The binder covered a largely helical surface of a hemerythrin domain-containing protein from Noviherbaspirillum, where hydrophobic patches lay beside charged side chains. It was a 63-residue minibinder made of a long N-terminal loop and two helices. All structures and effects described here were computed, with binding judged at the predicted interface, and none was measured.

Target sequence: MLTATYSLVAIAAEQDVAHRFLRKLQQHVRNIWQGIQNIDFAFLDSAFGKLVEFDEFCRKRKLTVYVIPALRNATREADALLAELDALSEAGRILLRDVREHLTEAFAAGRGTLHEICSAMESYCERLHTRLVREEEELFPMLSRLLSGEEWFGIAAQFLSDDADADGRKRYPLPQFRLPASPSMPNLTAN

Starting binder: MSDDDEDLDFNFDFVIKKNIKDNFKLLEDILASGNEDWQKAFFKERRKKREEEDEEFERRTRR

This is the structural model for those sequences.
């Protein structure tokens, strides 16, 4: 119960981070695309590197690494939605591979179309944005309904174990937040 | 000019910590308001904020 609440807030925070940075990256891609006639290939290569970093962040989110596997183990009811979400991410990965190939060809041969590179980068951003929206609007309600308190406890334990192993290397430290002892809050008695 | 683009160096850990704190604050406000279905209210407010940000993004980058 308490662990489900904190776990949901933790994965929601990662959604905020992913959404905000994806929109900054997409704005950057659109700015590059609008000025394409004066674009240095090094600038495009740097933008591609940021997309790869973002994709790695998305793959390593607590939702992806801990929560979705627990959901798959608990029930088959989400399998169709998870397959659709996986298809969005796979399409994104293919688009990033295509960008890498086009950048390599353009740099090596002086050929390639900057328009196609920018178009693929934009398409990646839209595919990932769609996944993030569907995760929160479609998957999160299923998490709340289909995962038991025991399963949420196991998930939260994995969050804490990962934090302890990483120490200064932990990417996502959990907040140390104490709720007020007000009786207007749900009773969070620590036994 | 592209000053905003140079701020793409992202410290995921710092921003996540801030967002966790912000989301707990939102949760506290919802609980203090006596909302019976806090999960529904929490995600509804988050959807509203996201939709506003997406509308602003499209307005800013298309016009």
């Amino acid at each position: 119960m308490l662990t489900a609440t904190y776990s949901l807030v933790a994965i929601a925070a990662e959604q905020d981070v992913a959404h905000r940075f994806l929109r900054k990256l997409q704005q950057h891609v659109r700015n590059i695309w609008q000025g394409i006639q004066n674009i240095d290939f090094a600038f495009l290569d740097s933008a591609f590197g940021k997309l790869v970093e973002f994709d790695e962040f998305c793959r390593k989110r607590k939702l992806t690494v801990y929560v979705i596997p627990a959901l798959r183990n608990a029930t088959r009811e989400a399998d169709a939605l998870l397959a659709e979400l996986d298809a969005l991410s796979e399409a994104g990965r293919i688009l990033l591979r295509d960008v890498r190939e086009h950048l390599t060809e353009a740099f090596a041969a002086g050929r390639g179309t900057l328009h196609e590179i920018c178009s693929a980068m934009e398409s990646y951003c839209e595919r990932l944005h769609t996944r993030l929206v569907r995760e929160e609007e479609e998957l999160f309600p299923m998490l709340s309904r289909l995962l038991s308190g025991e399963e949420w406890f196991g998930i939260a334990a994995q969050f804490l174990s990962d934090d302890a192993d990483a120490d200064g290397r932990k990417r996502y430290p959990l907040p140390q937040f104490r709720l007020p002892a007000s009786p207007s809050m749900p009773n969070l008695t620590a036994n | 000019m592209s000053d905003d683009d140079e701020d793409l160096d992202f410290n995921f850990d710092f921003v996540i910590k801030k967002n966790i704190k912000d989301n707990f604050k939102l949760l506290e406000d919802i609980l203090a308001s006596g909302n019976e279905d806090w999960q529904k209210a929490f995600f509804k407010e988050r959807r509203k904020k996201r939709e506003e940000e997406d509308e602003e993004f499209e307005r800013r980058t298309r016009r």

The first candidate carried Val15Ser, at a loop position that had packed against target Val17. Predicted affinity was higher, and it became the parent. Serine only grazed Val17, but the binder shifted and its Phe14 reached target Phe21 and Phe57. The benefit probably came from letting the loop resettle.

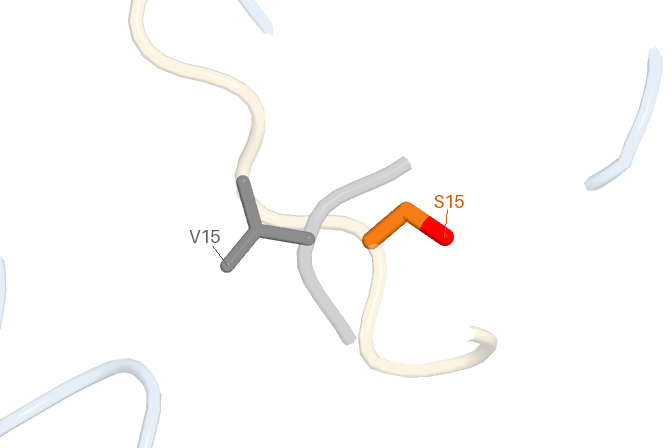
Val15Ser, with the old binder overlaid on the new pose and no target residue near enough to draw; close-ups show old side chains in gray, new ones in orange and target residues in blue. Throughout, dashed lines are the polar contacts of just the one model drawn; the description keeps to bonds found in a majority of the models.

Phe14Lys, Phe43Met and Thr61Ala came next. On the target, Phe14 had touched Phe21 and Phe57, Phe43 had touched Glu136 and Phe140, and Thr61 had met Gln27 and hydrogen-bonded to Arg30. Predicted binding was reduced. Methionine kept only Phe140, alanine only Gln27, and lysine found no stable partner. Lost aromatic packing in the loop was a plausible cause, though not an isolated one.

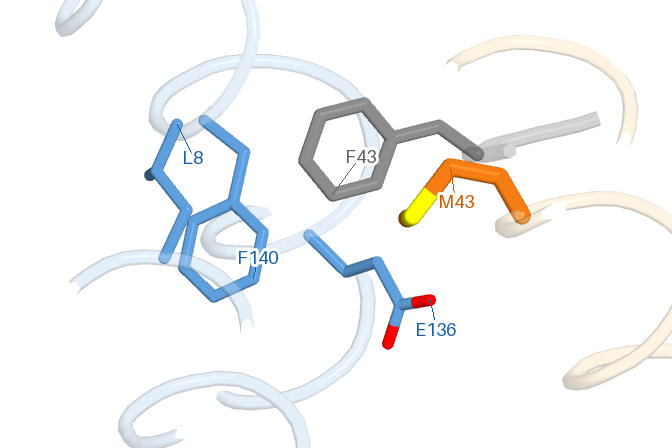
Phe43Met with target Leu8, Glu136 and Phe140.

Asp7Thr and Phe12Pro replaced an aspartate that brushed target His28 and a ring resting on target Arg20, Phe21 and Lys24. Predicted affinity was much lower. Threonine remained peripheral, while proline moved to target Phe57 and Phe177, and binder Phe14 lost its packing. Proline's restricted backbone may have distorted the loop.

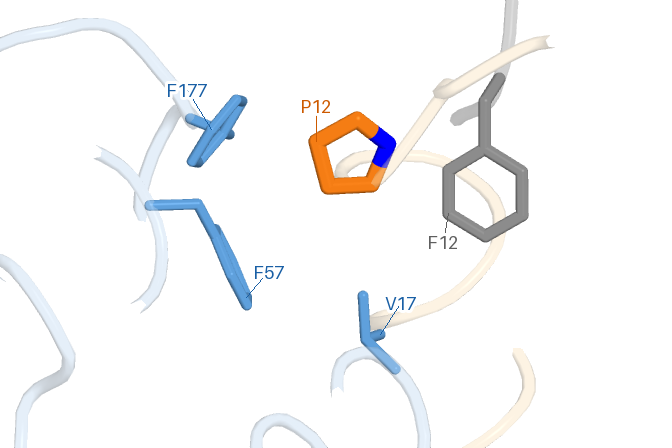
Phe12Pro with target Val17, Phe57 and Phe177, the old binder overlaid on the new pose.

Ile16Leu, Asn19Tyr and Ile20Thr altered the first helix. Ile16 had contacted target Ala13, Glu14 and Val17, Asn19 target Ala13 and Asp16, and Ile20 target Val9. Predicted binding improved, and all three mutations were carried forward. Leucine added target Tyr172, threonine traded Val9 for that same residue, and tyrosine extended to Val17 and Arg20. Broader coverage of the target helix may have outweighed binder Phe14 slipping off its partners, but no single mutation could be credited.

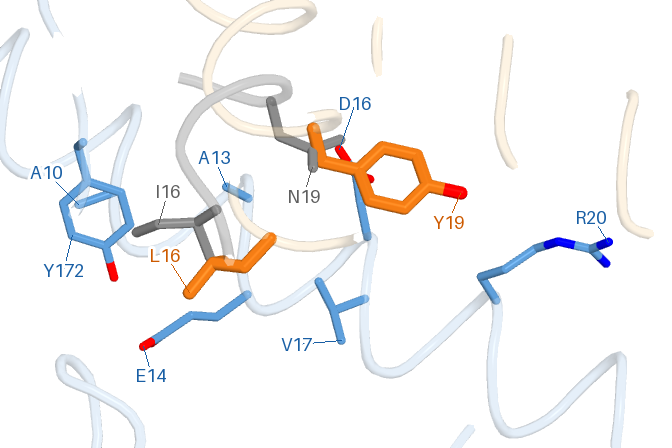
Ile16Leu and Asn19Tyr with target Ala13, Glu14, Asp16, Val17, Arg20 and Tyr172.

Another candidate combined Phe10Trp, Phe12Glu and Asp54Ser. Both rings had lain against target Val17 and Phe21, among others, while Asp54 had hydrogen-bonded to target His19 and His129 and formed a salt bridge with Arg23. The result was far lower predicted affinity. Tryptophan retained only Phe21, glutamate made no lasting contact, and serine scarcely reached Arg23. Hydrophobic and polar anchors were lost together, and either loss could have mattered.

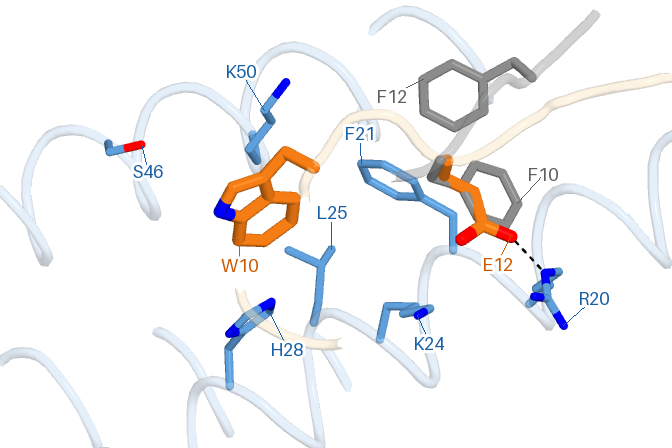
Phe10Trp and Phe12Glu near target Arg20, Phe21 and Lys24, the old binder overlaid on the new pose.

Asn11Asp changed a residue with no stable target contact, and Phe43Met one that packed on target Leu8, Glu136 and Phe140. Predicted binding was essentially unchanged, so the parent stayed. Aspartate likewise found no partner, and methionine kept all three contacts, suggesting that a flexible hydrophobic chain could stand in for this ring.

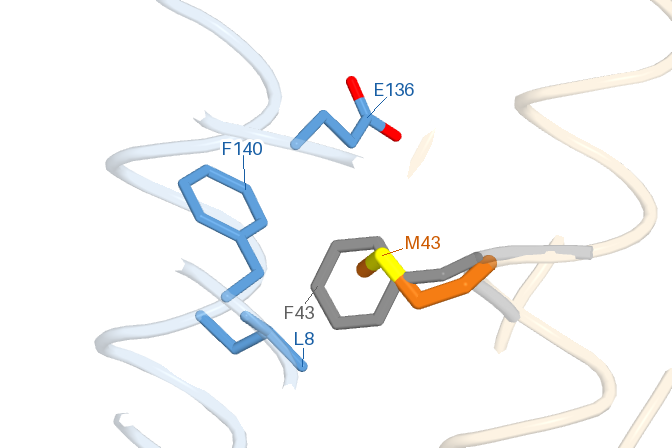
Phe43Met against target Leu8, Glu136 and Phe140.

Asp9Trp enlarged a loop residue that had only skimmed target Lys24. Predicted affinity stayed about level, and the mutation was not kept. Tryptophan packed against target Lys24, Leu25, His28, Ala47 and Lys50, but binder Leu8 lost His28 and Lys50. One side chain had apparently displaced another with little net gain.

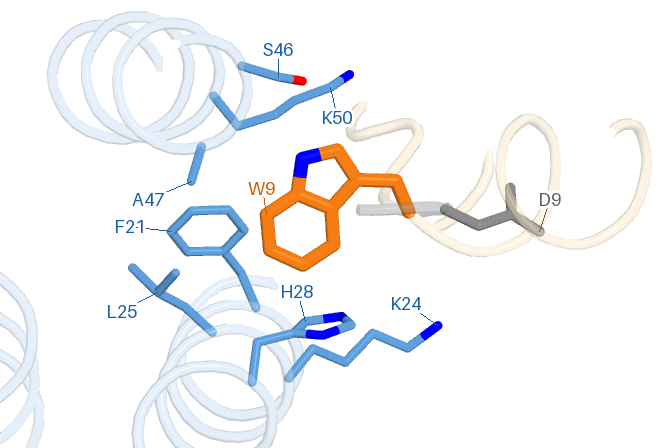
Asp9Trp among target Lys24, Leu25, His28, Ala47 and Lys50.

In the candidate with Thr20Leu and Phe24Met, the original threonine had touched target Tyr172, and the phenylalanine target Tyr6, Val9 and Phe177. Predicted binding again matched that of the parent, which was retained. Leucine gained target Val9, Ala10 and Ala13, whereas methionine held only Val9, so gains and losses may have cancelled.

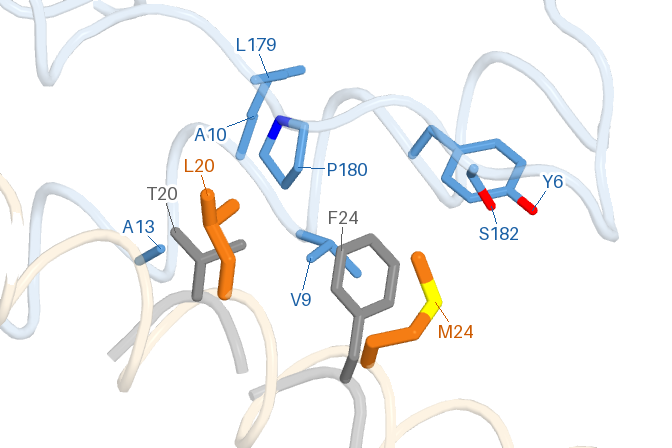
Thr20Leu and Phe24Met with target Tyr6, Val9, Ala10 and Ala13.

Thr61Ala, tested alone, removed a hydroxyl that had hydrogen-bonded to target Arg30. It made no appreciable difference to predicted affinity and was set aside. Alanine lightly touched target Arg30 and Gln34, and binder Glu58 lost its salt bridge to Arg30. These links at the helix end, probably exposed to water, seemed to contribute little.

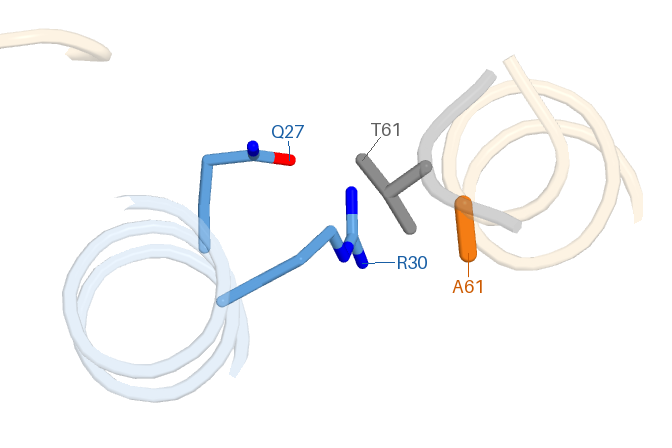
Thr61Ala with target Gln27 and Arg30.

Asp7Gln was then paired with Arg50Tyr. Asp7 had no lasting partner, whereas Arg50 had packed on target His19 and formed salt bridges with Glu136 and Glu137. Predicted affinity rose, making this the new parent. Glutamine stayed free, while tyrosine packed against target His19 and Asp16 and hydrogen-bonded to the latter. The pose also shifted, bringing binder Phe10 onto target His28 and Phe43. Tyrosine's combination of ring and hydroxyl was the likelier contributor, although an effect of glutamine on the loop could not be excluded.

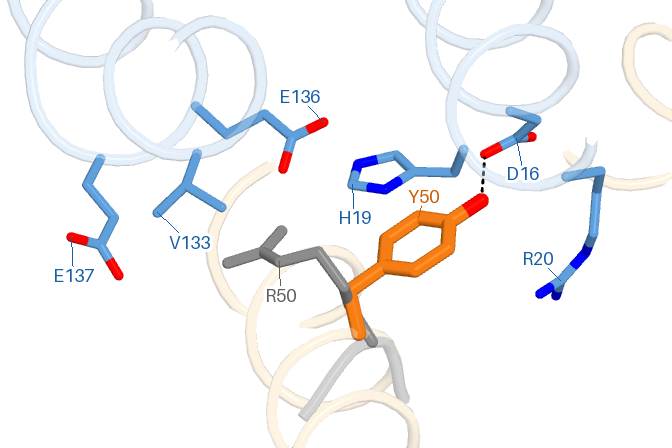
Arg50Tyr with target Asp16, His19, Glu136 and Glu137.

Phe12Val and Tyr19Lys removed two rings, both of which had touched target Val17 and Arg20, with Phe12 also on Phe21 and Tyr19 on Ala13 and Asp16. This reduced predicted binding. Valine contacted only target Leu174, lysine kept only Ala13 and Asp16, and binder Phe10 lost part of its site. Neither replacement seemed able to cover the same surface.

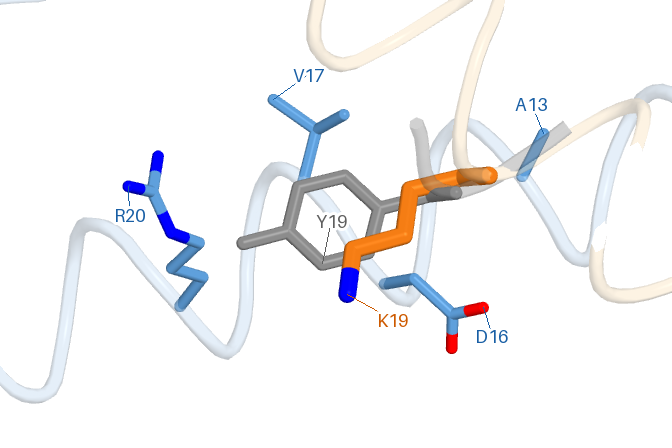
Tyr19Lys with target Ala13, Asp16, Val17 and Arg20.

Phe10Tyr and Trp38Ile affected widely separated sites. Phe10 had nestled among target Phe21, Lys24, Leu25, His28, Phe43, Ala47 and Lys50, and Trp38 had covered target Met1, Ala4, Thr5 and Leu8. Predicted affinity was far lower. The complex could not be modelled with confidence, leaving the new contacts unknown. An added hydroxyl in a snug pocket or the loss of the broad indole could have been responsible.

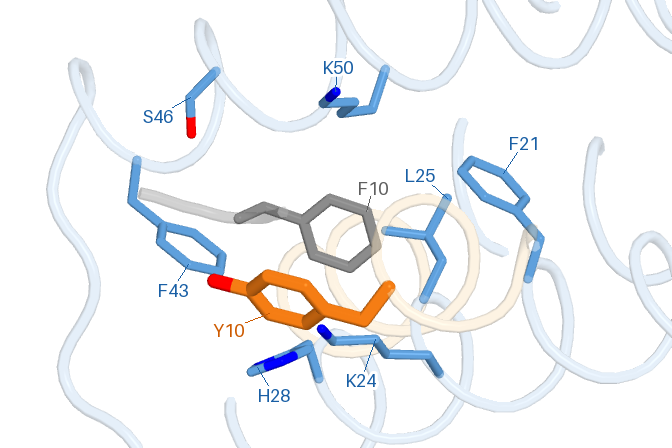
Phe10Tyr overlaid on the parent's pose, with target Phe21, Lys24, Leu25, His28 and Phe43.

Arg47Asn replaced a residue that packed on target Val133 and formed salt bridges with Glu136 and Glu137. Predicted binding fell. Asparagine had no persistent contact, and the binder shifted. Short and neutral, it presumably could neither reach nor complement the acidic pair.

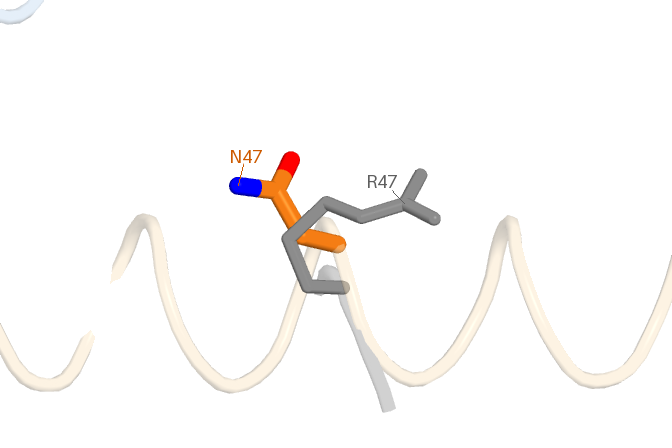
Arg47Asn, with the old binder overlaid on the new pose and no target residue near enough to draw.

Ser15Arg returned to the loop position that barely reached target Val17. Predicted affinity dropped sharply. Arginine only brushed target Val17 and Arg20, while binder Phe10 lost target Lys24 and His28. Local contacts did not explain so large an effect. Since serine had also outperformed valine, the loop's shape may have depended on a small polar residue here.

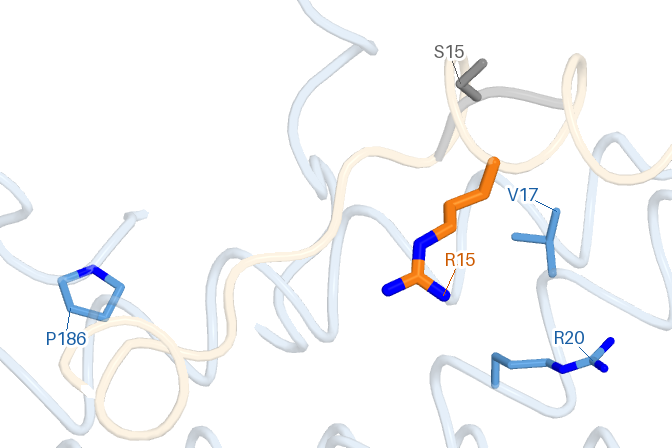
Ser15Arg with target Val17, Arg20 and Pro186.

Phe10Leu, Phe12Trp and Glu53Ser were introduced together. Phe10 had filled the pocket beside target Phe21, Phe12 had rested on target Val17, Arg20 and Phe21, and Glu53 had paired with that arginine. Predicted binding was greatly reduced. Leucine held only Phe21, tryptophan lay on target Val17, Phe21 and Phe57, and serine lost the salt bridge. Binder Phe14 also left target Phe57, suggesting that the loop's rings fitted as a set.

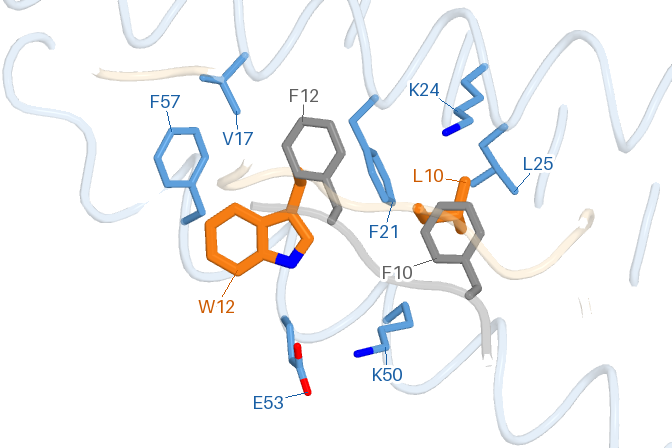
Phe10Leu and Phe12Trp with target Val17, Phe21, Leu25 and Phe57, the old binder overlaid on the new pose.

Phe14Thr and Leu16Ala shortened two neighbors. In this parent, Phe14 packed against target Phe21, Glu53, Phe54 and Phe57, and Leu16 against target Ala13, Glu14, Val17 and Phe57. Predicted affinity was much lower. Neither new residue held a contact, and the binder adopted a different pose, probably because too little hydrophobic bulk remained to secure it.

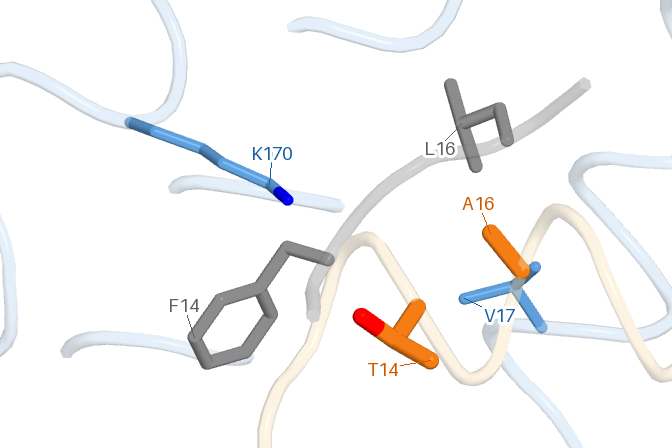
Phe14Thr and Leu16Ala with target Val17 and Lys170, the old binder overlaid on the new pose.

The best design overall was the parent carrying Asp7Gln, Val15Ser, Ile16Leu, Asn19Tyr, Ile20Thr and Arg50Tyr. Its interface was confidently modelled, and its predicted affinity was far higher than that of the starting binder.

Final binder: MSDDDEQLDFNFDFSLKKYTKDNFKLLEDILASGNEDWQKAFFKERRKKYEEEDEEFERRTRR

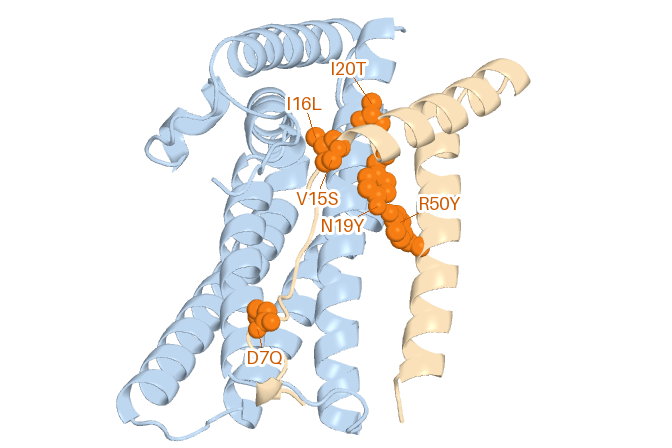
The final complex, with the target in pale blue, the binder in pale orange and side chains differing from the start as orange spheres.

Taken together, the predictions favored phenylalanines at binder positions 10, 12 and 14 around target Phe21, followed by a small polar residue at 15 and by Leu16 and Tyr19 over target Ala13 and Val17. On the second helix, they favored Arg47 facing target Glu136 and Glu137, Tyr50 against target Asp16 and His19, and retention of Trp38, Glu53 and Asp54. Except for positions 15 and 47, these preferences rested on combined mutations. Binder positions 9, 20, 24, 43 and 61 tolerated some change in the parents tested, as did 11 before it engaged the target. The changes to avoid, by these predictions, were replacing the loop's phenylalanines, putting arginine at 15, trimming the hydrophobic bulk at 14 and 16, and removing the long, positive side chain at 47.